# Designing a minibinder for a DUF2505 domain-containing protein

The target was a DUF2505 domain-containing protein from Alcanivoracaceae.

Target sequence: MQFERRRTFPVDAATLLAALTSRDYFDARHAMSGITAYRYDAFGPTERGLEIRIAREMEIRSNNVPAFAKRFVGQSATLTTAFLWTRTDRQPYQAQYEFTVGRIPVQVRGTMTLHDDAGGAVQDIRAEITSSVPLVGGKLVELVAGQLDKGLASDYRATLRYLNGERG

Starting minibinder: SEEEELLAEFKRIMFDMFKYWPEVGEKVKARAKEEGISVEEFLKKAFDAYMSGEDDPFTNAMFALMMEYMKKKAEEEAQ

Predicted complex (target, then binder):
Amino acid sequence: MQFERRRTFPVDAATLLAALTSRDYFDARHAMSGITAYRYDAFGPTERGLEIRIAREMEIRSNNVPAFAKRFVGQSATLTTAFLWTRTDRQPYQAQYEFTVGRIPVQVRGTMTLHDDAGGAVQDIRAEITSSVPLVGGKLVELVAGQLDKGLASDYRATLRYLNGERG
Amino acid sequence: SEEEELLAEFKRIMFDMFKYWPEVGEKVKARAKEEGISVEEFLKKAFDAYMSGEDDPFTNAMFALMMEYMKKKAEEEAQ
């Protein structure tokens, strides 16, 4: 499944890039969402570009868990978000990204660009969502796409709040 | 036995999920037929793989769908 979003911001692309590549921004975004269990597995320049890798732990909650699954309560799944900014010295600024959740057999990969437009910035997001499981993977991809869309909307609002000076 | 009760619970939830998402149910039914086993035998194989901790992509997908189904049903009941 392929998916595209265009978002506009009231700051120029260089200012947006500085935010999106700062630890302060990701710390603030996690705080705004009440997320405390996360770590940075990478955050800095590499030979391939500027790498940001975030691992977030998601725990199986005890409510609404059927009896056969109760033995797994308290186990966690790692949500991994990875960005590689391959061009930051001229517009459009470019990054690759990937998103995975535990053992769920769905891959989210994509690209984003940032460029100036009409006194602000435009962020173009392209994603491909695939599964290695042929029979039921299509429904799972559909559900992940819906969650990604909701997450991008929440991320957009949090980014606007951050650019306005909020920190969580 | 306790294992039989847990398996019965798993099957009930899975068949309820197949009613909620008929396209998932039809694909599972088709796969079971291709393997020459019943849907219930197919579900038992998935249950056993999950309970043993086996990292099988199909089993992982089935359980991810089941957990999302249960979340959606809980949200609908809370409204």
């Amino acid at each position: 499944m392929q998916f595209e979003r265009r978002r506009t911001f009231p700051v120029d692309a260089a200012t947006l890039l500085a935010a999106l590549t700062s630890r302060d921004y990701f710390d603030a975004r996690h705080a705004m969402s009440g997320i405390t269990a996360y770590r940075y597995d990478a955050f800095g320049p590499t030979e391939r570009g500027l790498e940001i890798r975030i691992a977030r732990e998601m725990e199986i909650r005890s409510n609404n868990v059927p009896a056969f699954a109760k033995r797994f309560v308290g186990q966690s799944a790692t949500l991994t978000t990875a960005f590689l900014w391959t061009r930051t010295d001229r517009q459009p600024y470019q990054a690759q990204y990937e998103f995975t959740v535990g053992r769920i057999p769905v891959q989210v990969r994509g690209t984003m660009t940032l460029h100036d437009d009409a006194g602000g910035a435009v962020q173009d997001i392209r994603a491909e969502i695939t599964s290695s499981v042929p029979l039921v993977g299509g429904k799972l991809v559909e559900l992940v796409a819906g969650q990604l869309d909701k997450g991008l909307a929440s991320d957009y609002r949090a980014t606007l709040r951050y650019l306005n000076g909020e920190r969580g | 036995s306790e294992e039989e009760e847990l398996l019965a619970e798993f099957k009930r939830i899975m068949f309820d999920m197949f009613k909620y998402w008929p396209e998932v149910g039809e694909k599972v039914k088709a796969r079971a037929k291709e393997e020459g086993i019943s849907v219930e035998e197919f579900l038992k194989k998935a249950f056993d793989a999950y309970m043993s901790g086996e990292d099988d992509p199909f089993t992982n997908a089935m359980f991810a769908l089941m957990m999302e189904y249960m979340k959606k049903k809980a949200e609908e009941e809370a409204q």

Nothing was measured in a laboratory: every structure and every outcome below came from computational prediction.

## The edges held by helices 1 and 2

The first design carried E9A in helix 1 of the binder. E9 had rested against the target's P66, A67 and F68 and formed hydrogen bonds to the backbone of A67 and F68. The replacement was expected to reduce affinity, so the starting design remained the running best. Alanine touched only F68, and neighboring contacts shifted, with the binder's E2 forming a salt bridge to the target's R71. The loss of glutamate's reach and hydrogen bonding probably outweighed that gain in this setting.

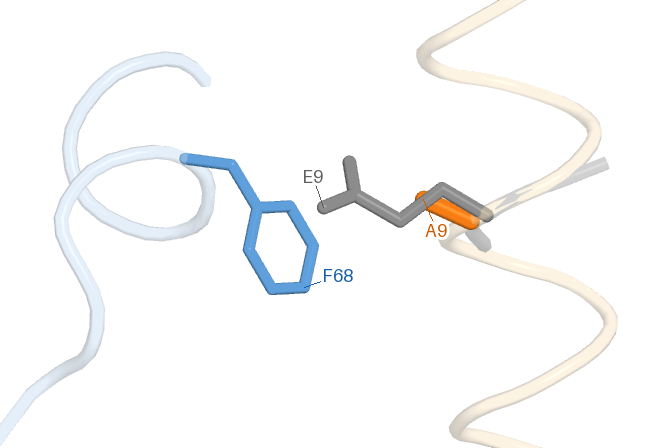
E9A beside the target's F68, with the old binder laid onto the new pose, the old side chain in gray, the new one in orange and target residues in blue. These views use one predicted model apiece and draw its polar contacts as dashes; the description keeps to bonds found in a majority of the models.

In helix 2, the binder's K27 lay against L135 in a target loop, and K27E reversed its charge. Predicted affinity stayed about the same, and lysine was retained. Glutamate still met L135 and also touched V136. These nonpolar neighbors probably used the carbon stem of either side chain, with little regard for the charge at its tip.

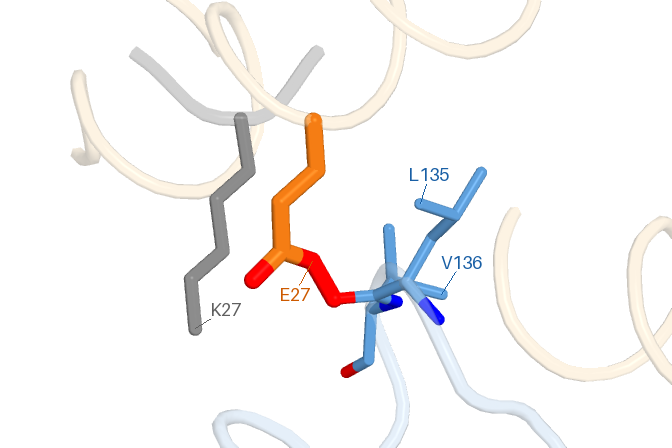
K27E with the target's L135 and V136.

## Helix 4 along the target's loops

The binder's N60 sat against the target's R103 and made a hydrogen bond to its backbone. With N60E, the design was a far poorer predicted binder and was set aside. It could not be placed reliably on the target, so its contacts were unknown. A negative charge near arginine might seem attractive, but glutamate is longer than asparagine and lacks its hydrogen-bond donor. The position may have needed the size and bonding pattern of the short amide.

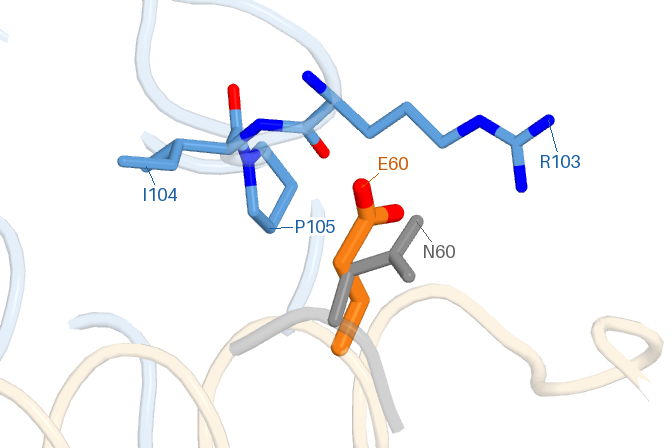
N60E near the target's R103, I104 and P105, with the variant laid onto the earlier design's pose.

One residue along, A61I enlarged a binder side chain that had nestled against the target's P105 and V133. The modelled interface deteriorated, and alanine stayed. Isoleucine kept both partners and reached V136, G137 and L140, but the binder's F58 lost L135 and its L65 lost V136. The branched side chain seemed to win its contacts at its neighbors' expense, as could happen in a space that was already well filled.

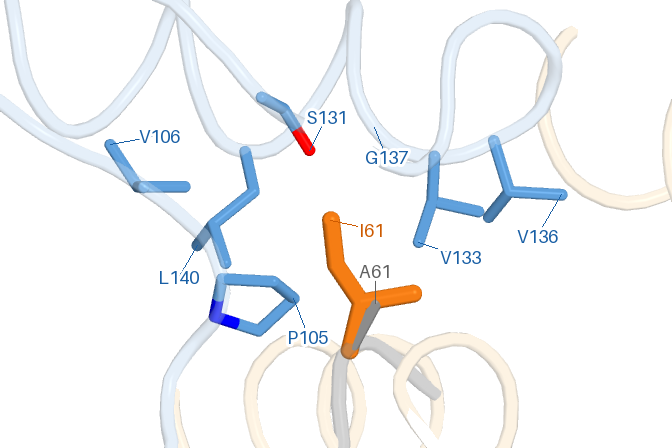
A61I among target residues including P105, V133, V136, G137 and L140.

Farther down helix 4, K72S shortened a binder lysine that had only grazed the target's L143. This design was neither a better nor a poorer predicted binder, and it was not carried forward. Serine made no lasting contact with the target, suggesting that the lysine had contributed little from the rim.

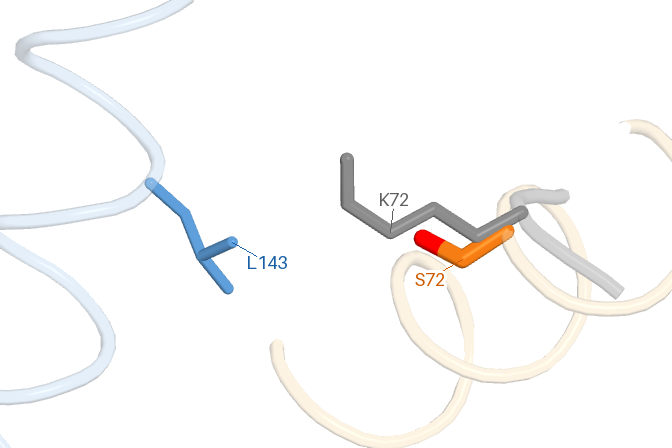
K72S near the target's L143.

## Helices 1 to 3 beside the target's F68 and L135

L6K put a charged residue into binder helix 1, where leucine had touched the target's A67 and F68. The replacement was expected to enhance affinity, and this design became the running best.

Lysine kept the contact with F68. Elsewhere, the binder's Y50 gained a hydrogen bond to the backbone of the target's F68, settled against R71 and bonded to that arginine through its own backbone. Meanwhile the binder's E9 lost its hydrogen bonds to A67 and F68, so those bonds were not needed in every arrangement. The benefit probably came indirectly, from a better seating of this target helix against Y50.

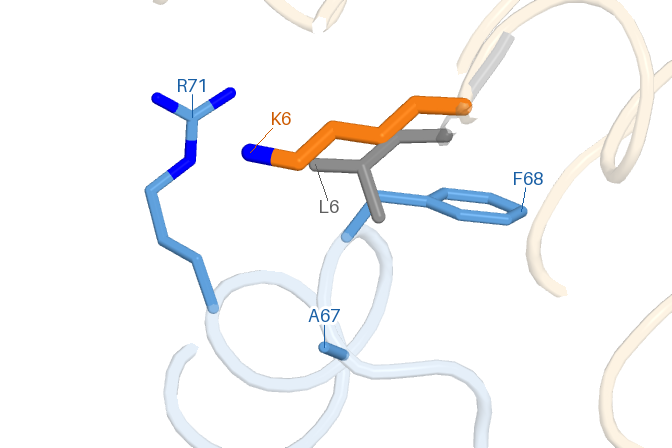
L6K with the target's A67, F68 and R71.

The next design introduced R31F in binder helix 2, where arginine had leaned on the target's L135. The modelled interface improved, and F31 joined K6 in the running best. Phenylalanine touched the same leucine, and no other contacts changed. Arginine's broad, charged tip may have been an awkward fit beside this nonpolar residue, but the contacts alone did not explain the gain.

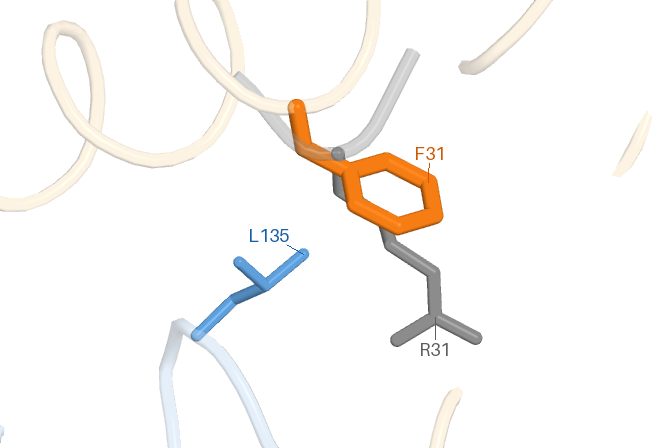
R31F beside the target's L135.

A46P altered a residue in binder helix 3 that had no persistent contact with the target. The result was a better predicted binder, which became the running best with K6, F31 and P46.

Proline did not engage the target either. However, the binder's F42 now reached the target's L135 and its F63 reached A69, while the binder's K27 and F47 lost touch with L135 and F68, respectively. Proline lacks a backbone NH and often bends a helix, so it may have repositioned the side chains that did face the target.

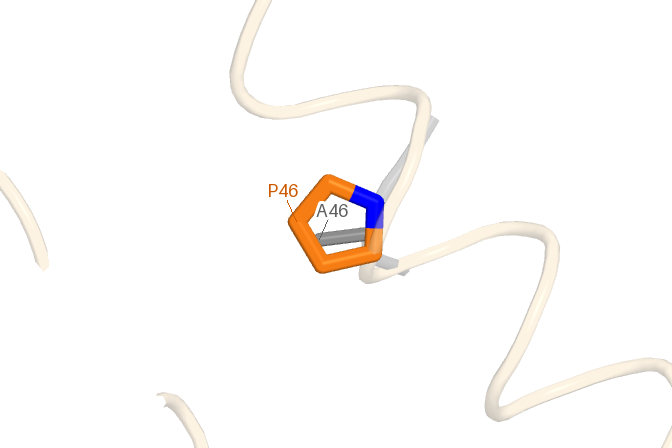
A46P, with no target residue close enough to be drawn.

F31K then exchanged the binder's ring beside the target's L135 for a flexible, charged chain. Affinity was expected to be essentially unchanged, and the running best kept F31. Lysine also touched L135, and the binder's K27 regained its contact there. With P46 present, at least, position 31 needed neither an aromatic ring nor a neutral side chain. Lysine's carbon stem may have covered the leucine adequately, so the earlier gain over arginine could not simply be attributed to removing a charge.

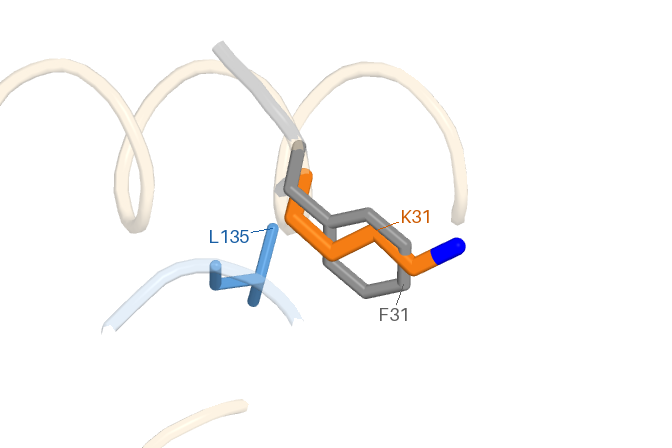
F31K beside the target's L135.

## The central face of helix 4

By this stage the binder's N60 touched the target's F72 as well as R103, and still bonded to the R103 backbone. N60G removed its side chain. The modelled interface deteriorated sharply, and the design was dropped. Glycine had no stable hold on the target, and the binder's F63 and A64 lost their contacts with A69 and F72, respectively. Glycine may also have loosened the helix. Together with N60E, this suggested that a compact polar side chain suited the space between the target's F72 and R103.

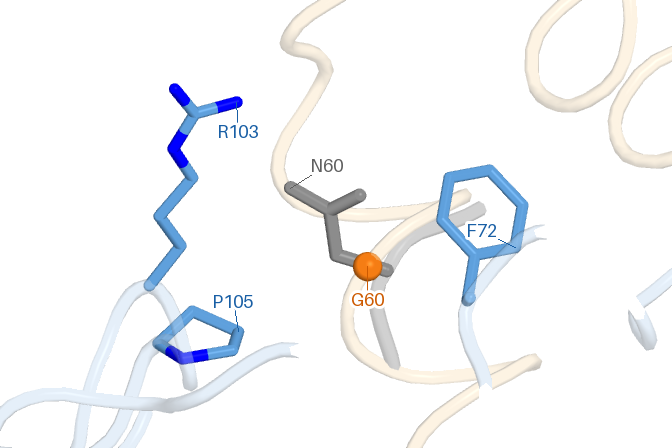
N60G with the target's F72, R103 and P105.

The binder's L65 filled a patch formed by the target's V136, K139 and L140. Its replacement in L65T was expected to reduce affinity greatly, and leucine was kept. Threonine made no sustained target contact, and the binder's Y50 and N60 lost their hydrogen bonds to the backbone of F72 and R103, respectively. A shorter, partly polar residue probably could not fill this largely nonpolar patch, and the distant losses suggested that leucine had helped to position the whole binder.

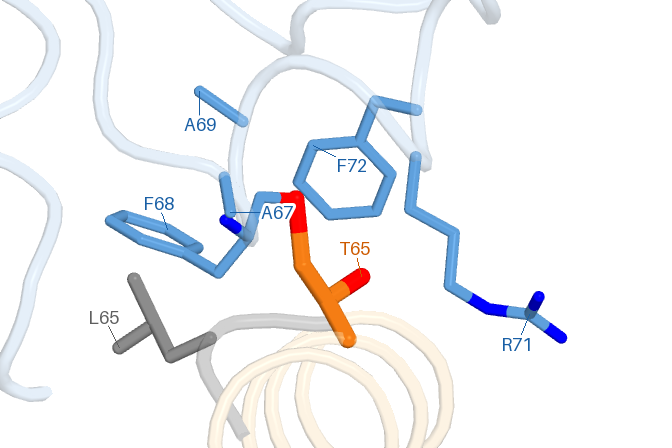
L65T with the target's A67, F68, A69, R71 and F72, the old binder laid onto the new pose.

Next door, A64R placed a long, charged side chain where the binder's alanine had met the target's F72 and I104. This was a poorer predicted binder than the running best and went no further. Arginine retained both partners and added L140, while the binder's N60 no longer lay against R103. Bulk and charge were probably hard to accommodate among these hydrophobic residues. As at position 61, reaching more of the target did not make a better predicted fit.

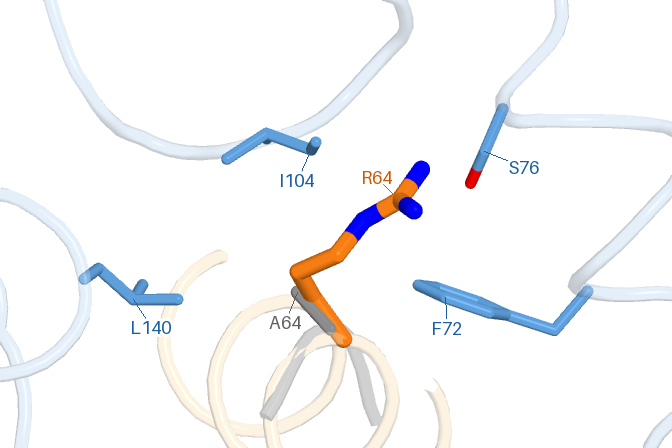
A64R with the target's F72, S76, I104 and L140.

F63L substituted a smaller hydrophobic residue for the binder's ring that contacted the target's F68, A69 and F72. Affinity was expected to fall, so F63 remained. Leucine merely brushed F68, and the binder's Y50 lost its contacts with R71 and its hydrogen bond to the F72 backbone. The binder's E9 recovered its bond to A67, but its K6 came close to the like charge of the target's R71. Hydrophobicity alone appeared insufficient here: the broad ring probably spanned the target's phenylalanines and supported the arrangement around Y50.

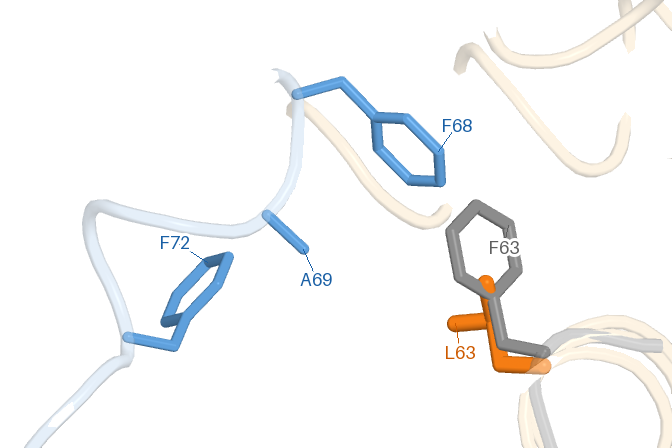
F63L with the target's F68, A69 and F72.

## Contacts with the target's R103, L143 and F72

In the loop before helix 4, the binder's D55 lay against the target's R103 and formed a salt bridge with it. The modelled interface deteriorated with D55Y, which was not adopted. Tyrosine still touched the arginine but could not make the salt bridge, and the binder's F63 lost the target's A69. The opposite charge was probably worth more here than the larger surface of a ring.

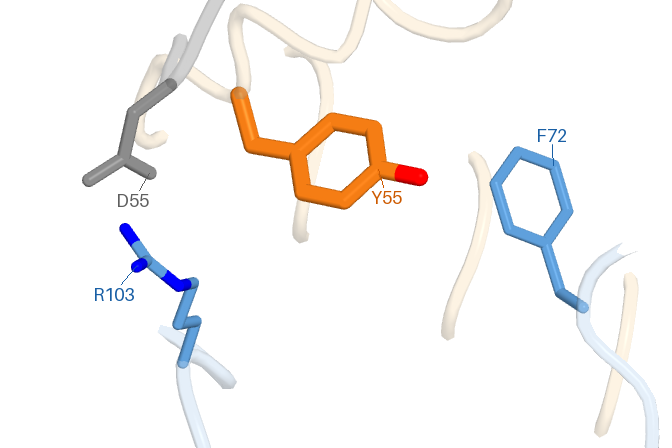
D55Y with the target's F72 and R103.

E68Y changed a residue in binder helix 4 that had touched the target's L143 and made a hydrogen bond to Q147. The modelled interface held roughly steady, and the running best kept glutamate. Tyrosine preserved both interactions and extended to I104, L140 and V144, but the binder's N60 lost its contact and hydrogen bond with R103. The gains and losses may have cancelled. This also suggested that the bond to R103 was only part of what made N60 valuable.

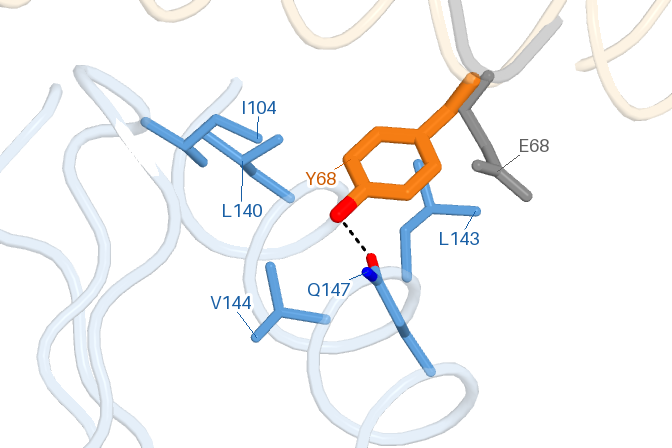
E68Y with the target's I104, L140, L143, V144 and Q147.

In helix 3, Y50E replaced a binder tyrosine that lay against the target's F68, A69, R71 and F72. Y50 had also formed hydrogen bonds to the backbone of F68 and F72, and from its own backbone to R71. The design was a much poorer predicted binder, and tyrosine stayed. No dependable bound arrangement emerged, so new contacts could not be assigned. Despite the nearby arginine, glutamate probably could not stand in for a ring that covered nonpolar surface while presenting a hydroxyl to the target's backbone.

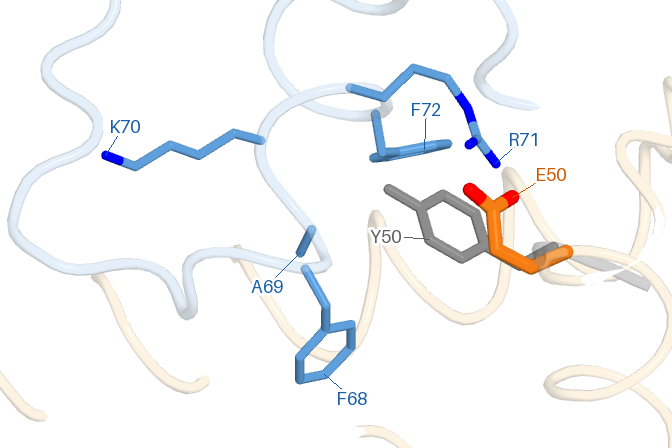
Y50E near the target's F68, A69, K70, R71 and F72, with the variant laid onto the earlier design's pose.

## What the target wanted from a binder

The best design overall combined L6K, R31F and A46P. It was a far better predicted binder than the starting design, and its interface was modelled with confidence.

Final minibinder: SEEEEKLAEFKRIMFDMFKYWPEVGEKVKAFAKEEGISVEEFLKKPFDAYMSGEDDPFTNAMFALMMEYMKKKAEEEAQ

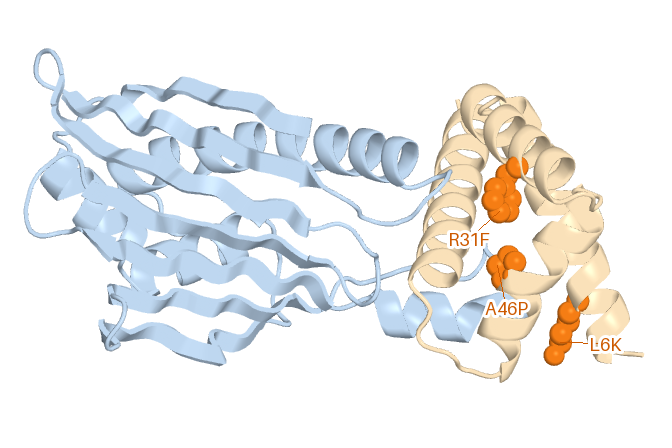
The whole final complex, with the target in pale blue, the binder in pale orange and the side chains that differ from the start as orange spheres.

The predictions favored aromatic residues at binder positions 50 and 63, against the target's F68, A69 and F72, with tyrosine at 50 also bonding to the backbone. They favored leucine at binder position 65, against the target's V136, K139 and L140, and small residues at 61 and 64, where the surfaces came close. Beside the target's R103, the preferred binder residues were a short, neutral amide at 60 and a negative charge at 55.

At the edges, the predictions preferred lysine to leucine at binder position 6 and, in the starting design, glutamate to alanine at 9. Phenylalanine or lysine served at 31, and proline at 46 appeared to help indirectly. Binder positions 27, 68 and 72 tolerated the replacements tried.

The changes to avoid, by these predictions, were shrinking or charging the binder's large anchors at 50, 63 and 65, exchanging its N60 for glycine or glutamate, giving up the salt bridge at 55, and forcing bulk into 61 or 64.